# Substitutions in a minibinder against RNA polymerase subunit sigma-70

The target was RNA polymerase subunit sigma-70 from Chloroflexota.

Target sequence: MEGVEDSEGLLLERAQKLDEAALASIYDRYHLVVYRYLYRQLGDVDTARDLAAEVFHRLLVALHTGKGPRNHLVAWLYRTAHNALVDHYRRQQHRRHLPLEEGIVADNETSVEAAEHRLLVTQLRGALQQLSPDQQQVIALKFLEGLSNEEVALIMGKSVSAIKSLQHRALSTLQRQMGLRDAKDEHT

Starting binder sequence: MSIFFIEEILLAVLLEILKNNPELFRKISPSIIRAIIRLMRKFGYSDSAIREVLRTYRPERKKLKK

A model of the two together, with the target as the first chain:
């Protein structure tokens, strides 16, 4: 990531001038990253493809109107992808489903093993529904994308302290909702 | 095809919770431990990482709280 961000600055500077080679390079370099982030949230190829296209459309519009990112392109892309997700979920609010639908399980397992797996997945799905959208975003960026607290803070436009607080509260909620008890809480 | 999406989150979150609260290894059910181990194998974790989880878990010490 080091050298890439320096090269990113020059690439982004050219993109501000609507240089077609720079724009193509940005798409080629970052399209898979954006798509993967969206797919891991959505679980649906077609929706992830459509939202990824929307992210890059928003980038082009922003550059055309002089409002494009001037630095930290990757953070801008993740933030824009998140905004596209929020918009998508808002359109789906009449359904209380996370887009994390039950995944396809290879069902050549025994019925006992399938039942145990299904119960655990159901518990996680219910627990994730207790998280705020910001808490869900922190979980996705930290644990699926493997980003540092500093990187997540940049993406979400929050302090590192706020990211740590969101993570702590998210993990506490998940622990409680999945039936994992803290020895400290035993006394109260 | 997102067959591993929810399972990947599940494993990552469970491992982080247990890392931050190691005392929970003694309180979680055997079925959760089995699920963690199965997912770790599915996602290609090393045998040493899997043995560390098993070494930390102590199911024979479970007692009812008063």
């Amino acid at each position: 990531m080091e050298g890439v961000e320096d090269s990113e600055g020059l690439l982004l500077e050219r993109a501000q001038k609507l240089d077609e080679a720079a724009l193509a390079s940005i798409y080629d370099r970052y399209h898979l990253v954006v798509y993967r982030y969206l797919y891991r949230q959505l679980g649906d190829v077609d929706t992830a493809r459509d939202l990824a296209a929307e992210v890059f459309h928003r980038l082009l519009v922003a550059l055309h109107t002089g409002k494009g990112p001037r630095n930290h392109l990757v953070a801008w892309l993740y933030r824009t992808a998140h905004n596209a997700l929020v918009d998508h979920y808002r359109r789906q609010q009449h359904r209380r489903h996370l887009p994390l639908e039950e995944g396809i399980v290879a069902d050549n397992e025994t019925s006992v093993e399938a039942a145990e797996h299904r119960l655990l997945v159901t518990q996680l799905r219910g627990a994730l529904q207790q998280l705020s959208p910001d808490q869900q975003q922190v979980i996705a960026l930290k644990f699926l994308e493997g980003l540092s607290n500093e990187e997540v803070a940049l993406i979400m436009g929050k302090s590192v302290s706020a990211i740590k607080s969101l993570q702590h509260r998210a993990l506490s909620t998940l622990q409680r909702q999945m039936g994992l008890r803290d020895a400290k809480d035993e006394h109260t | 095809m997102s067959i591993f999406f929810i399972e990947e989150i599940l494993l990552a979150v469970l491992l982080e919770i247990l890392k931050n609260n190691p005392e929970l290894f003694r309180k979680i059910s055997p079925s959760i431990i089995r699920a963690i181990i199965r997912l770790m194998r599915k996602f290609g974790y090393s045998d040493s990482a899997i043995r560390e989880v098993l070494r930390t878990y102590r199911p024979e010490r479970k007692k009812l709280k008063k």

All structures were predicted computationally, and all outcomes were calculated from their interfaces rather than measured.

## Ser2Gln + Phe5Tyr

With Ser2Gln + Phe5Tyr in place, predicted binding was about the same as for the starting design, which could not be placed reliably on the target. In the mutant, Gln2 in the N-terminal loop formed a backbone hydrogen bond to target Tyr89, and Tyr5 in helix 1 lay against target Tyr39 and Arg40. These contacts brought no clear advantage, and the starting design remained the incumbent.

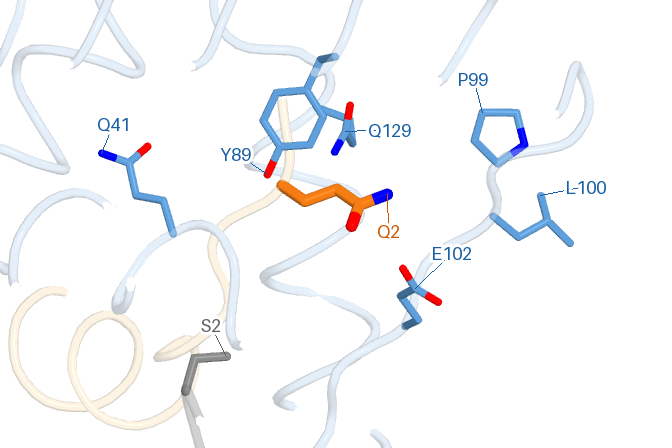
Ser2Gln near target Gln41 and Tyr89, with the old binder overlaid on the new pose (old side chain gray, new orange, target residues blue). Each close-up shows one of several predicted models, with close polar atoms joined by dashes; a bond that most other predictions lack is treated as absent in the text.

## Ile9Leu + Ser31Ala

Ile9Leu + Ser31Ala greatly strengthened predicted binding. The binder now adopted a defined pose, with Leu9 of helix 1 among target Leu124, Leu128, Ile139 and Leu144, and Ala31 of helix 3 against target Glu116. Leucine branches farther from the backbone than isoleucine and may have fitted this hydrophobic patch better, although neither substitution was tested alone. Both were carried forward.

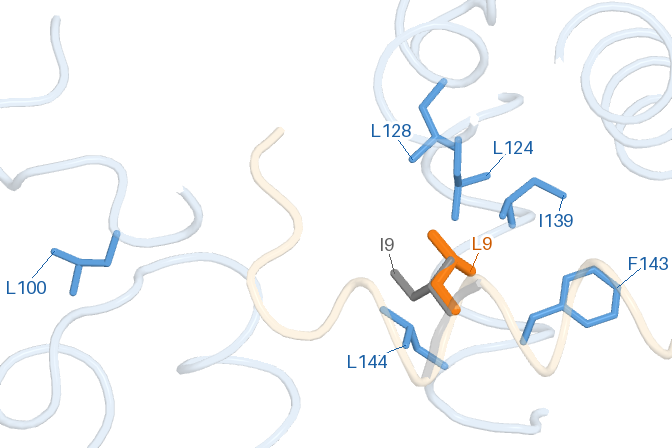
Ile9Leu with target Leu124, Leu128, Ile139 and Leu144.

## Leu9Ile + Leu14Gln

Leu9Ile + Leu14Gln was highly unfavorable for modelled binding. The mutant had no reliable pose, whereas the incumbent's Leu9 had occupied the hydrophobic patch and its Leu14, also in helix 1, had grazed target Met178 and Leu180. This was consistent with a preference for leucine at position 9, though polar Gln14 may have contributed. The incumbent was retained.

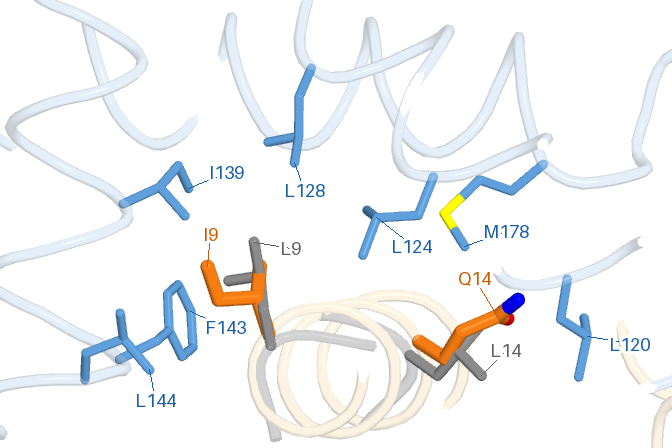
Leu9Ile + Leu14Gln with target Leu124, Leu128, Ile139 and Met178.

## Ile3Asn + Glu7Thr + Leu10Met

In brief, the prediction for Ile3Asn + Glu7Thr + Leu10Met was far worse. In the incumbent's helix 1, Ile3 had contacted target Leu144, Glu7 had hydrogen-bonded to target His117, and Leu10 had met target Leu120 and Leu124. The mutant lacked a dependable placement and was discarded. Asparagine and threonine are poor helix formers, which may have compounded the loss of those side chains.

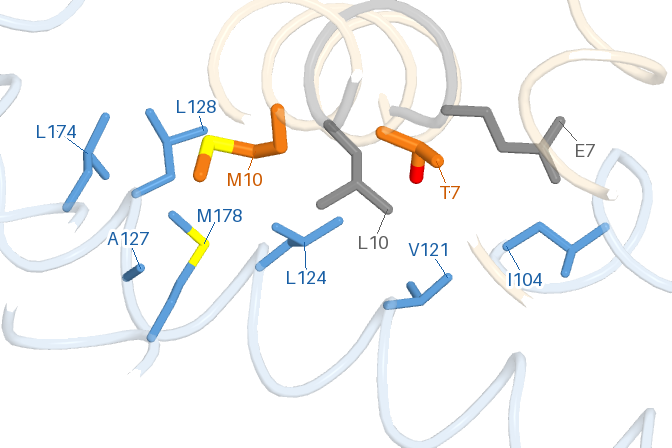
Leu10Met and Glu7Thr with target Val121, Leu124 and Leu128.

## Ile3Glu + Leu10Gly + Ile32Arg

Relative to the incumbent, Ile3Glu + Leu10Gly + Ile32Arg raised predicted affinity. Arg32 in helix 3 kept isoleucine's contact with target Leu120 while adding a salt bridge to target Glu116 and a hydrogen bond to target Gln123. Arginine's long stem and charged tip plausibly suited this mixed surface. Glu3 and Gly10 only brushed the target.

The pose also shifted. Binder Phe5 gained target Gln41 and Ala140, and binder Ile6 exchanged target Val121 for Leu128, while binder Glu7 and Leu9 lost packing against target His117 and Leu124, respectively. No single substitution could be credited, and all three were kept.

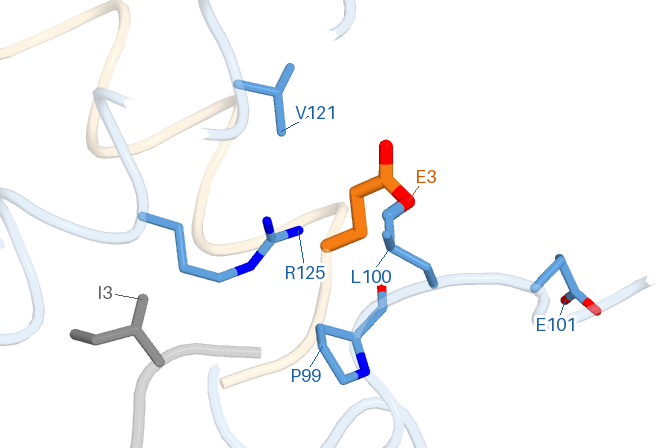
Ile3Glu near target Val121 and Arg125, with the old binder overlaid on the new pose.

## Phe5Tyr + Glu16Gln

With Phe5Tyr + Glu16Gln in place, computed binding roughly matched the incumbent's. In helix 1, Tyr5 met the same target residues as phenylalanine (Arg40, Gln41, Ala140 and Leu144), and Gln16 stayed against target Phe143. Both conservative exchanges appeared to be tolerated, but the mutant was not adopted.

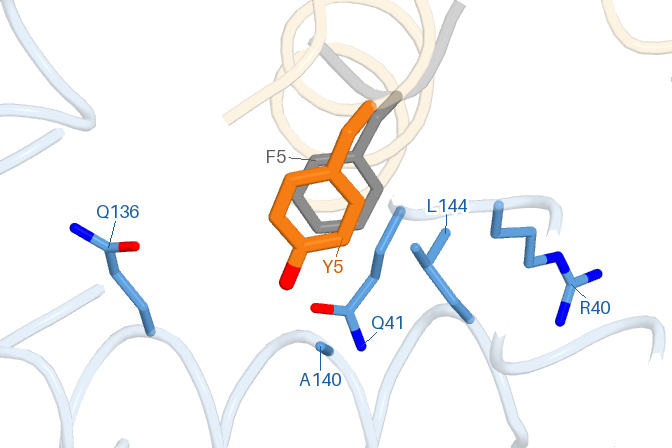
Phe5Tyr with target Arg40, Gln41, Ala140 and Leu144.

## Val13Gly + Glu16Gln + Glu23Lys

Val13Gly + Glu16Gln + Glu23Lys strengthened predicted binding. Gly13 in helix 1 gave up most of valine's contact with target Ile139, Leu171 and Leu174, while Gln16 reached target Leu171 as well as Phe143. In helix 2, Lys23 found no lasting partner, but its introduction removed a negative charge near target Asp182.

Elsewhere, binder Ser2 gained a main-chain hydrogen bond with target Gln41, and binder Leu9 and Ala12 reached target Gln136 and Leu144, respectively. Binder Ile6 lost target Leu124, and binder Glu7 lost its hydrogen bond to target His117. Reduced repulsion or a reseating of helix 1 may explain the gain. This mutant became the incumbent.

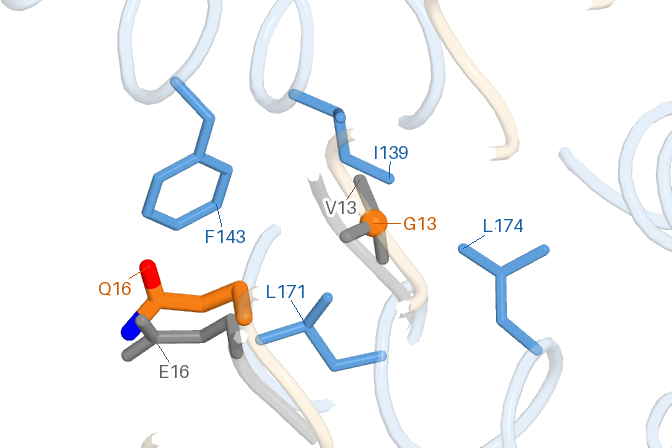
Val13Gly and Glu16Gln with target Ile139, Phe143, Leu171 and Leu174.

## Ala12Tyr + Gln16Asn + Asn20Phe

Ala12Tyr + Gln16Asn + Asn20Phe was unfavorable for predicted binding. Along helix 1, Tyr12 lay against target Phe143 instead of Leu144, Asn16 kept glutamine's partners, and Phe20 lost asparagine's marginal contact with target Leu171. The aromatic rings seemingly added bulk with little useful packing, and the mutant was set aside.

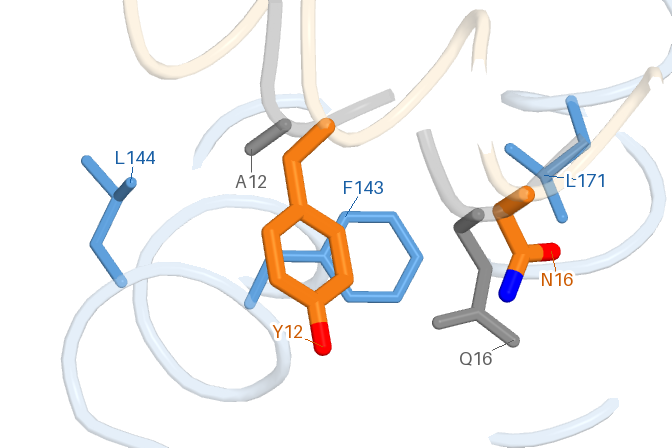
Gln16Asn and Ala12Tyr with target Phe143, Leu144 and Leu171.

## Ser2Met + Glu3Trp + Leu24Tyr

In a word, the computed effect of Ser2Met + Glu3Trp + Leu24Tyr was neutral. Glu3 had formed a salt bridge with target Arg125, albeit near the like-charged target Glu102; Trp3 instead covered target Arg40, Gln41, Gln136 and Ala140. The main-chain bond to target Gln41 passed from binder residue 2 to Phe4. Tyr24 in helix 2 added hydrogen bonds to target Gln175 and Asp182. Gains and losses apparently cancelled, and the incumbent stood.

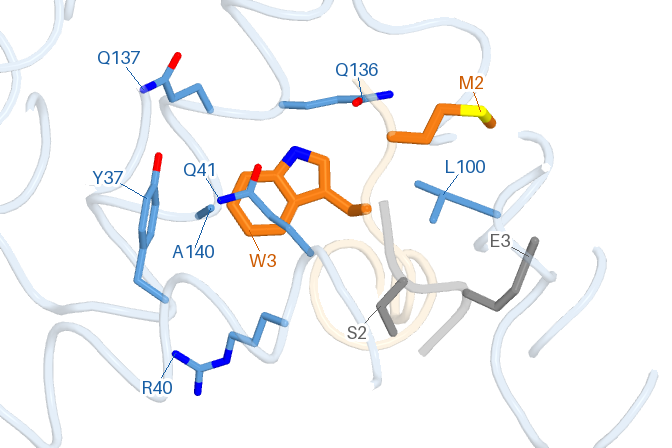
Glu3Trp and Ser2Met near target Arg40, Gln41 and Gln136, with the old binder overlaid on the new pose.

## Ser2Leu + Glu8Arg

Against the incumbent, Ser2Leu + Glu8Arg sharply lowered predicted affinity. Leu2 lost the main-chain bond to target Gln41. Arg8 in helix 1 still touched target Arg40 and Leu144, but glutamate's salt bridge to that arginine was gone, as was binder Phe5's contact with it. Losing both polar links probably loosened this end of the helix. Neither substitution was kept.

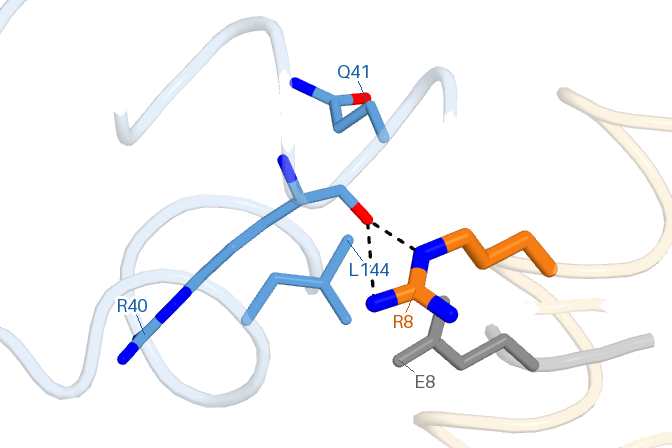
Glu8Arg with target Arg40, Gln41 and Leu144.

## Glu3Asn + Glu7Arg

With Glu3Asn + Glu7Arg in place, modelled binding was far weaker than the incumbent's, and no trustworthy pose emerged. Binder Glu3 had paired with target Arg125, and binder Glu7 had rested on target Val121. Removing two acids and adding a positive charge near that arginine may have been electrostatically costly. The mutant was dropped.

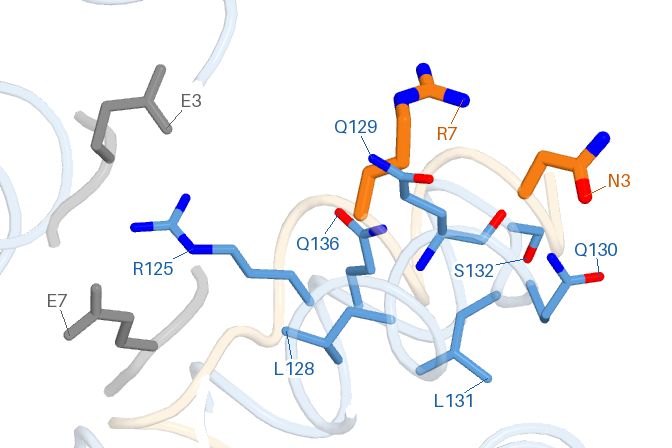
Glu3Asn + Glu7Arg near target Arg125 and Leu128, with the mutant overlaid on the earlier design's pose.

## Ser2Tyr + Glu3Arg + Arg38Asn

Ser2Tyr + Glu3Arg + Arg38Asn weakened predicted binding. Tyr2 contacted target Tyr89 in place of the bond to target Gln41, and Arg3 brought a like charge beside target Arg125. In helix 3, Asn38 traded a salt bridge with target Glu113 for a hydrogen bond to target Glu109. Poorer charge complementarity was a likely cause, and the incumbent was unchanged.

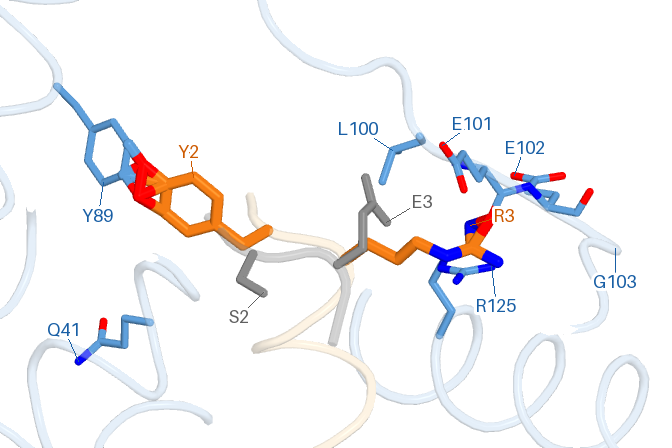
Ser2Tyr and Glu3Arg with target Gln41, Tyr89, Glu102 and Arg125.

## Ile6Val + Glu7Phe + Gln16Leu

Ile6Val + Glu7Phe + Gln16Leu was strongly unfavorable for computed binding. In helix 1, the shorter Val6 kept target Leu128 but lost Arg125, Phe7 spread across target Ile104, Val121 and Arg125, and Leu16 retained glutamine's partners. Binder Ala35 lost target Glu116. The added hydrophobic contact perhaps failed to compensate for removing an acid near target Arg125. The mutant was rejected.

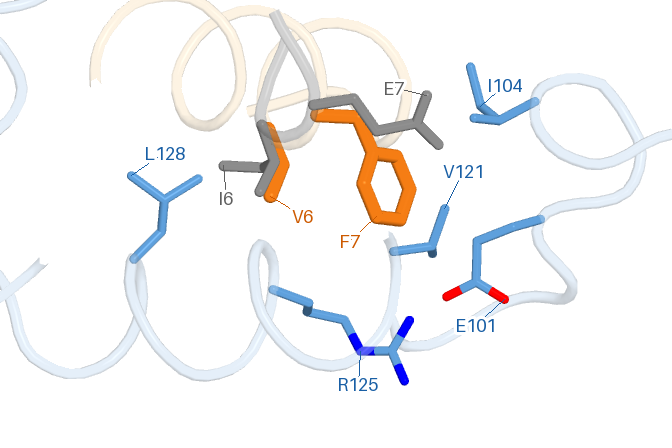
Glu7Phe and Ile6Val with target Ile104, Val121, Arg125 and Leu128.

## Glu7Phe + Gln16Ile + Ala35Gly

Put briefly, Glu7Phe + Gln16Ile + Ala35Gly was predicted to be much worse. Phe7 again met target Ile104, Val121 and Arg125, and Ile16 kept target Phe143 and Leu171. Gly35 lost alanine's contact with target Glu116 and may have destabilized helix 3. This mutant shared Phe7 and a hydrophobic residue 16 with the previous one, so either feature could have been responsible. The incumbent was retained.

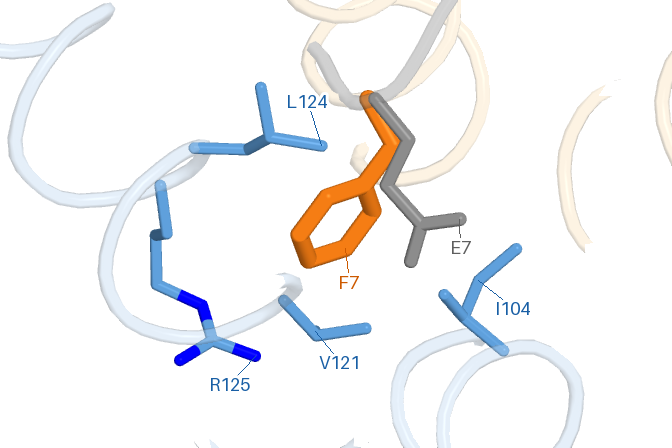
Glu7Phe with target Ile104, Val121, Leu124 and Arg125.

## Phe5Tyr + Leu9Phe

With the incumbent as the baseline, Phe5Tyr + Leu9Phe lowered expected affinity. Phe9 lost target Gln136 and Ile139 while gaining Leu144, and Tyr5 hydrogen-bonded to the backbone of target Tyr39. Binder Ser2 lost its bond to target Gln41. Because Tyr5 had appeared in two neutral mutants, the bulky ring at position 9 was the likelier cause. Neither substitution was adopted.

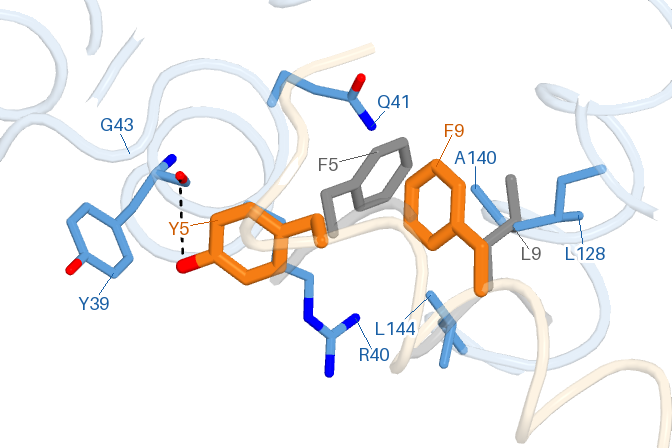
Leu9Phe and Phe5Tyr with target Tyr39, Arg40, Leu128 and Leu144.

## Glu3Leu + Leu9Ile + Gly10Met

With Glu3Leu + Leu9Ile + Gly10Met in place, predicted binding was weaker than the incumbent's. Leu3 could not form the salt bridge to target Arg125, and Ile9 kept only target Ile139. Met10 reached target Leu124, Ala127, Leu128, Leu131 and Leu174, but binder Ser2 and Gln16 lost their respective links to target Gln41 and Leu171. The new packing apparently did not offset these losses, and the mutant was discarded.

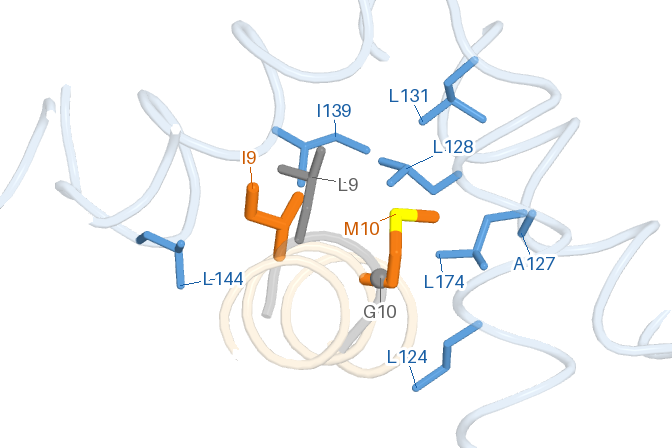
Leu9Ile and Gly10Met with target Leu124, Leu128, Leu131 and Ile139.

## Ala12Val + Ile17Glu + Leu18Ala

Ala12Val + Ile17Glu + Leu18Ala greatly weakened modelled binding. In helix 1, Val12 added target Phe143, Glu17 kept target Leu171 and Gln175 but lost Leu174, and Ala18 gave up a faint contact with target Leu180. Binder Leu14 also lost target Leu124. Placing a carboxylate against a largely hydrophobic surface was a plausible cause, though it was not isolated. The incumbent stood.

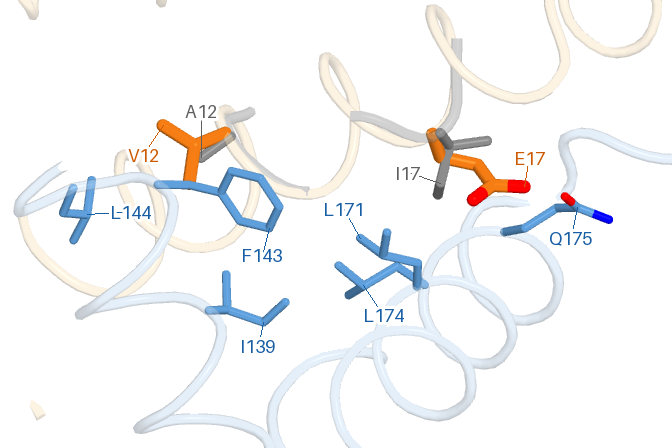
Ile17Glu and Ala12Val with target Phe143, Leu171, Leu174 and Gln175.

## The final design and the target's preferences

The best design was the Val13Gly + Glu16Gln + Glu23Lys mutant, which also carried Ile9Leu + Ser31Ala and Ile3Glu + Leu10Gly + Ile32Arg. Its interface was modelled with confidence, and its predicted binding far exceeded that of the starting design.

Final binder sequence: MSEFFIEELGLAGLLQILKNNPKLFRKISPARIRAIIRLMRKFGYSDSAIREVLRTYRPERKKLKK

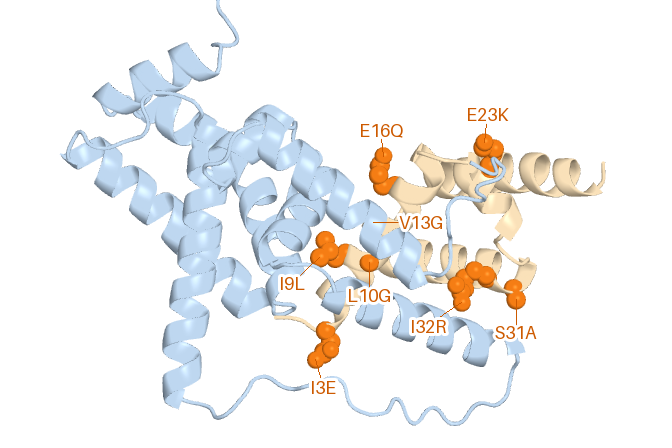
The final complex, with the target pale blue, the binder pale orange and side chains differing from the start as orange spheres.

The predictions favored a hydrophobic face on helix 1, with binder Leu9 against target Leu128, Ile139 and Ala140, and binder Ile17 against target Leu171 and Leu174. Binder Phe5, Ile6 and Leu14, with Leu24 of helix 2, extended the packing. Small residues at binder positions 10, 12 and 13 and glutamine at 16 accompanied the best result, although their individual contributions were unresolved.

Around this face, the predictions favored complementary charges: binder Glu3 and Glu8 opposite target Arg125 and Arg40, binder Arg32 opposite target Glu116, and binder Arg34 and Arg38 opposite target Glu113. A main-chain hydrogen bond to target Gln41 and the absence of an acid near target Asp182 also appeared useful.

The binder features to avoid, all inferred from combined substitutions, were isoleucine or phenylalanine at position 9, arginine at 3, 7 or 8, phenylalanine at 7 together with a hydrophobic residue 16, and an acid at 17. Extra hydrophobic contact did not improve predicted binding when it came at the expense of the surrounding salt bridges.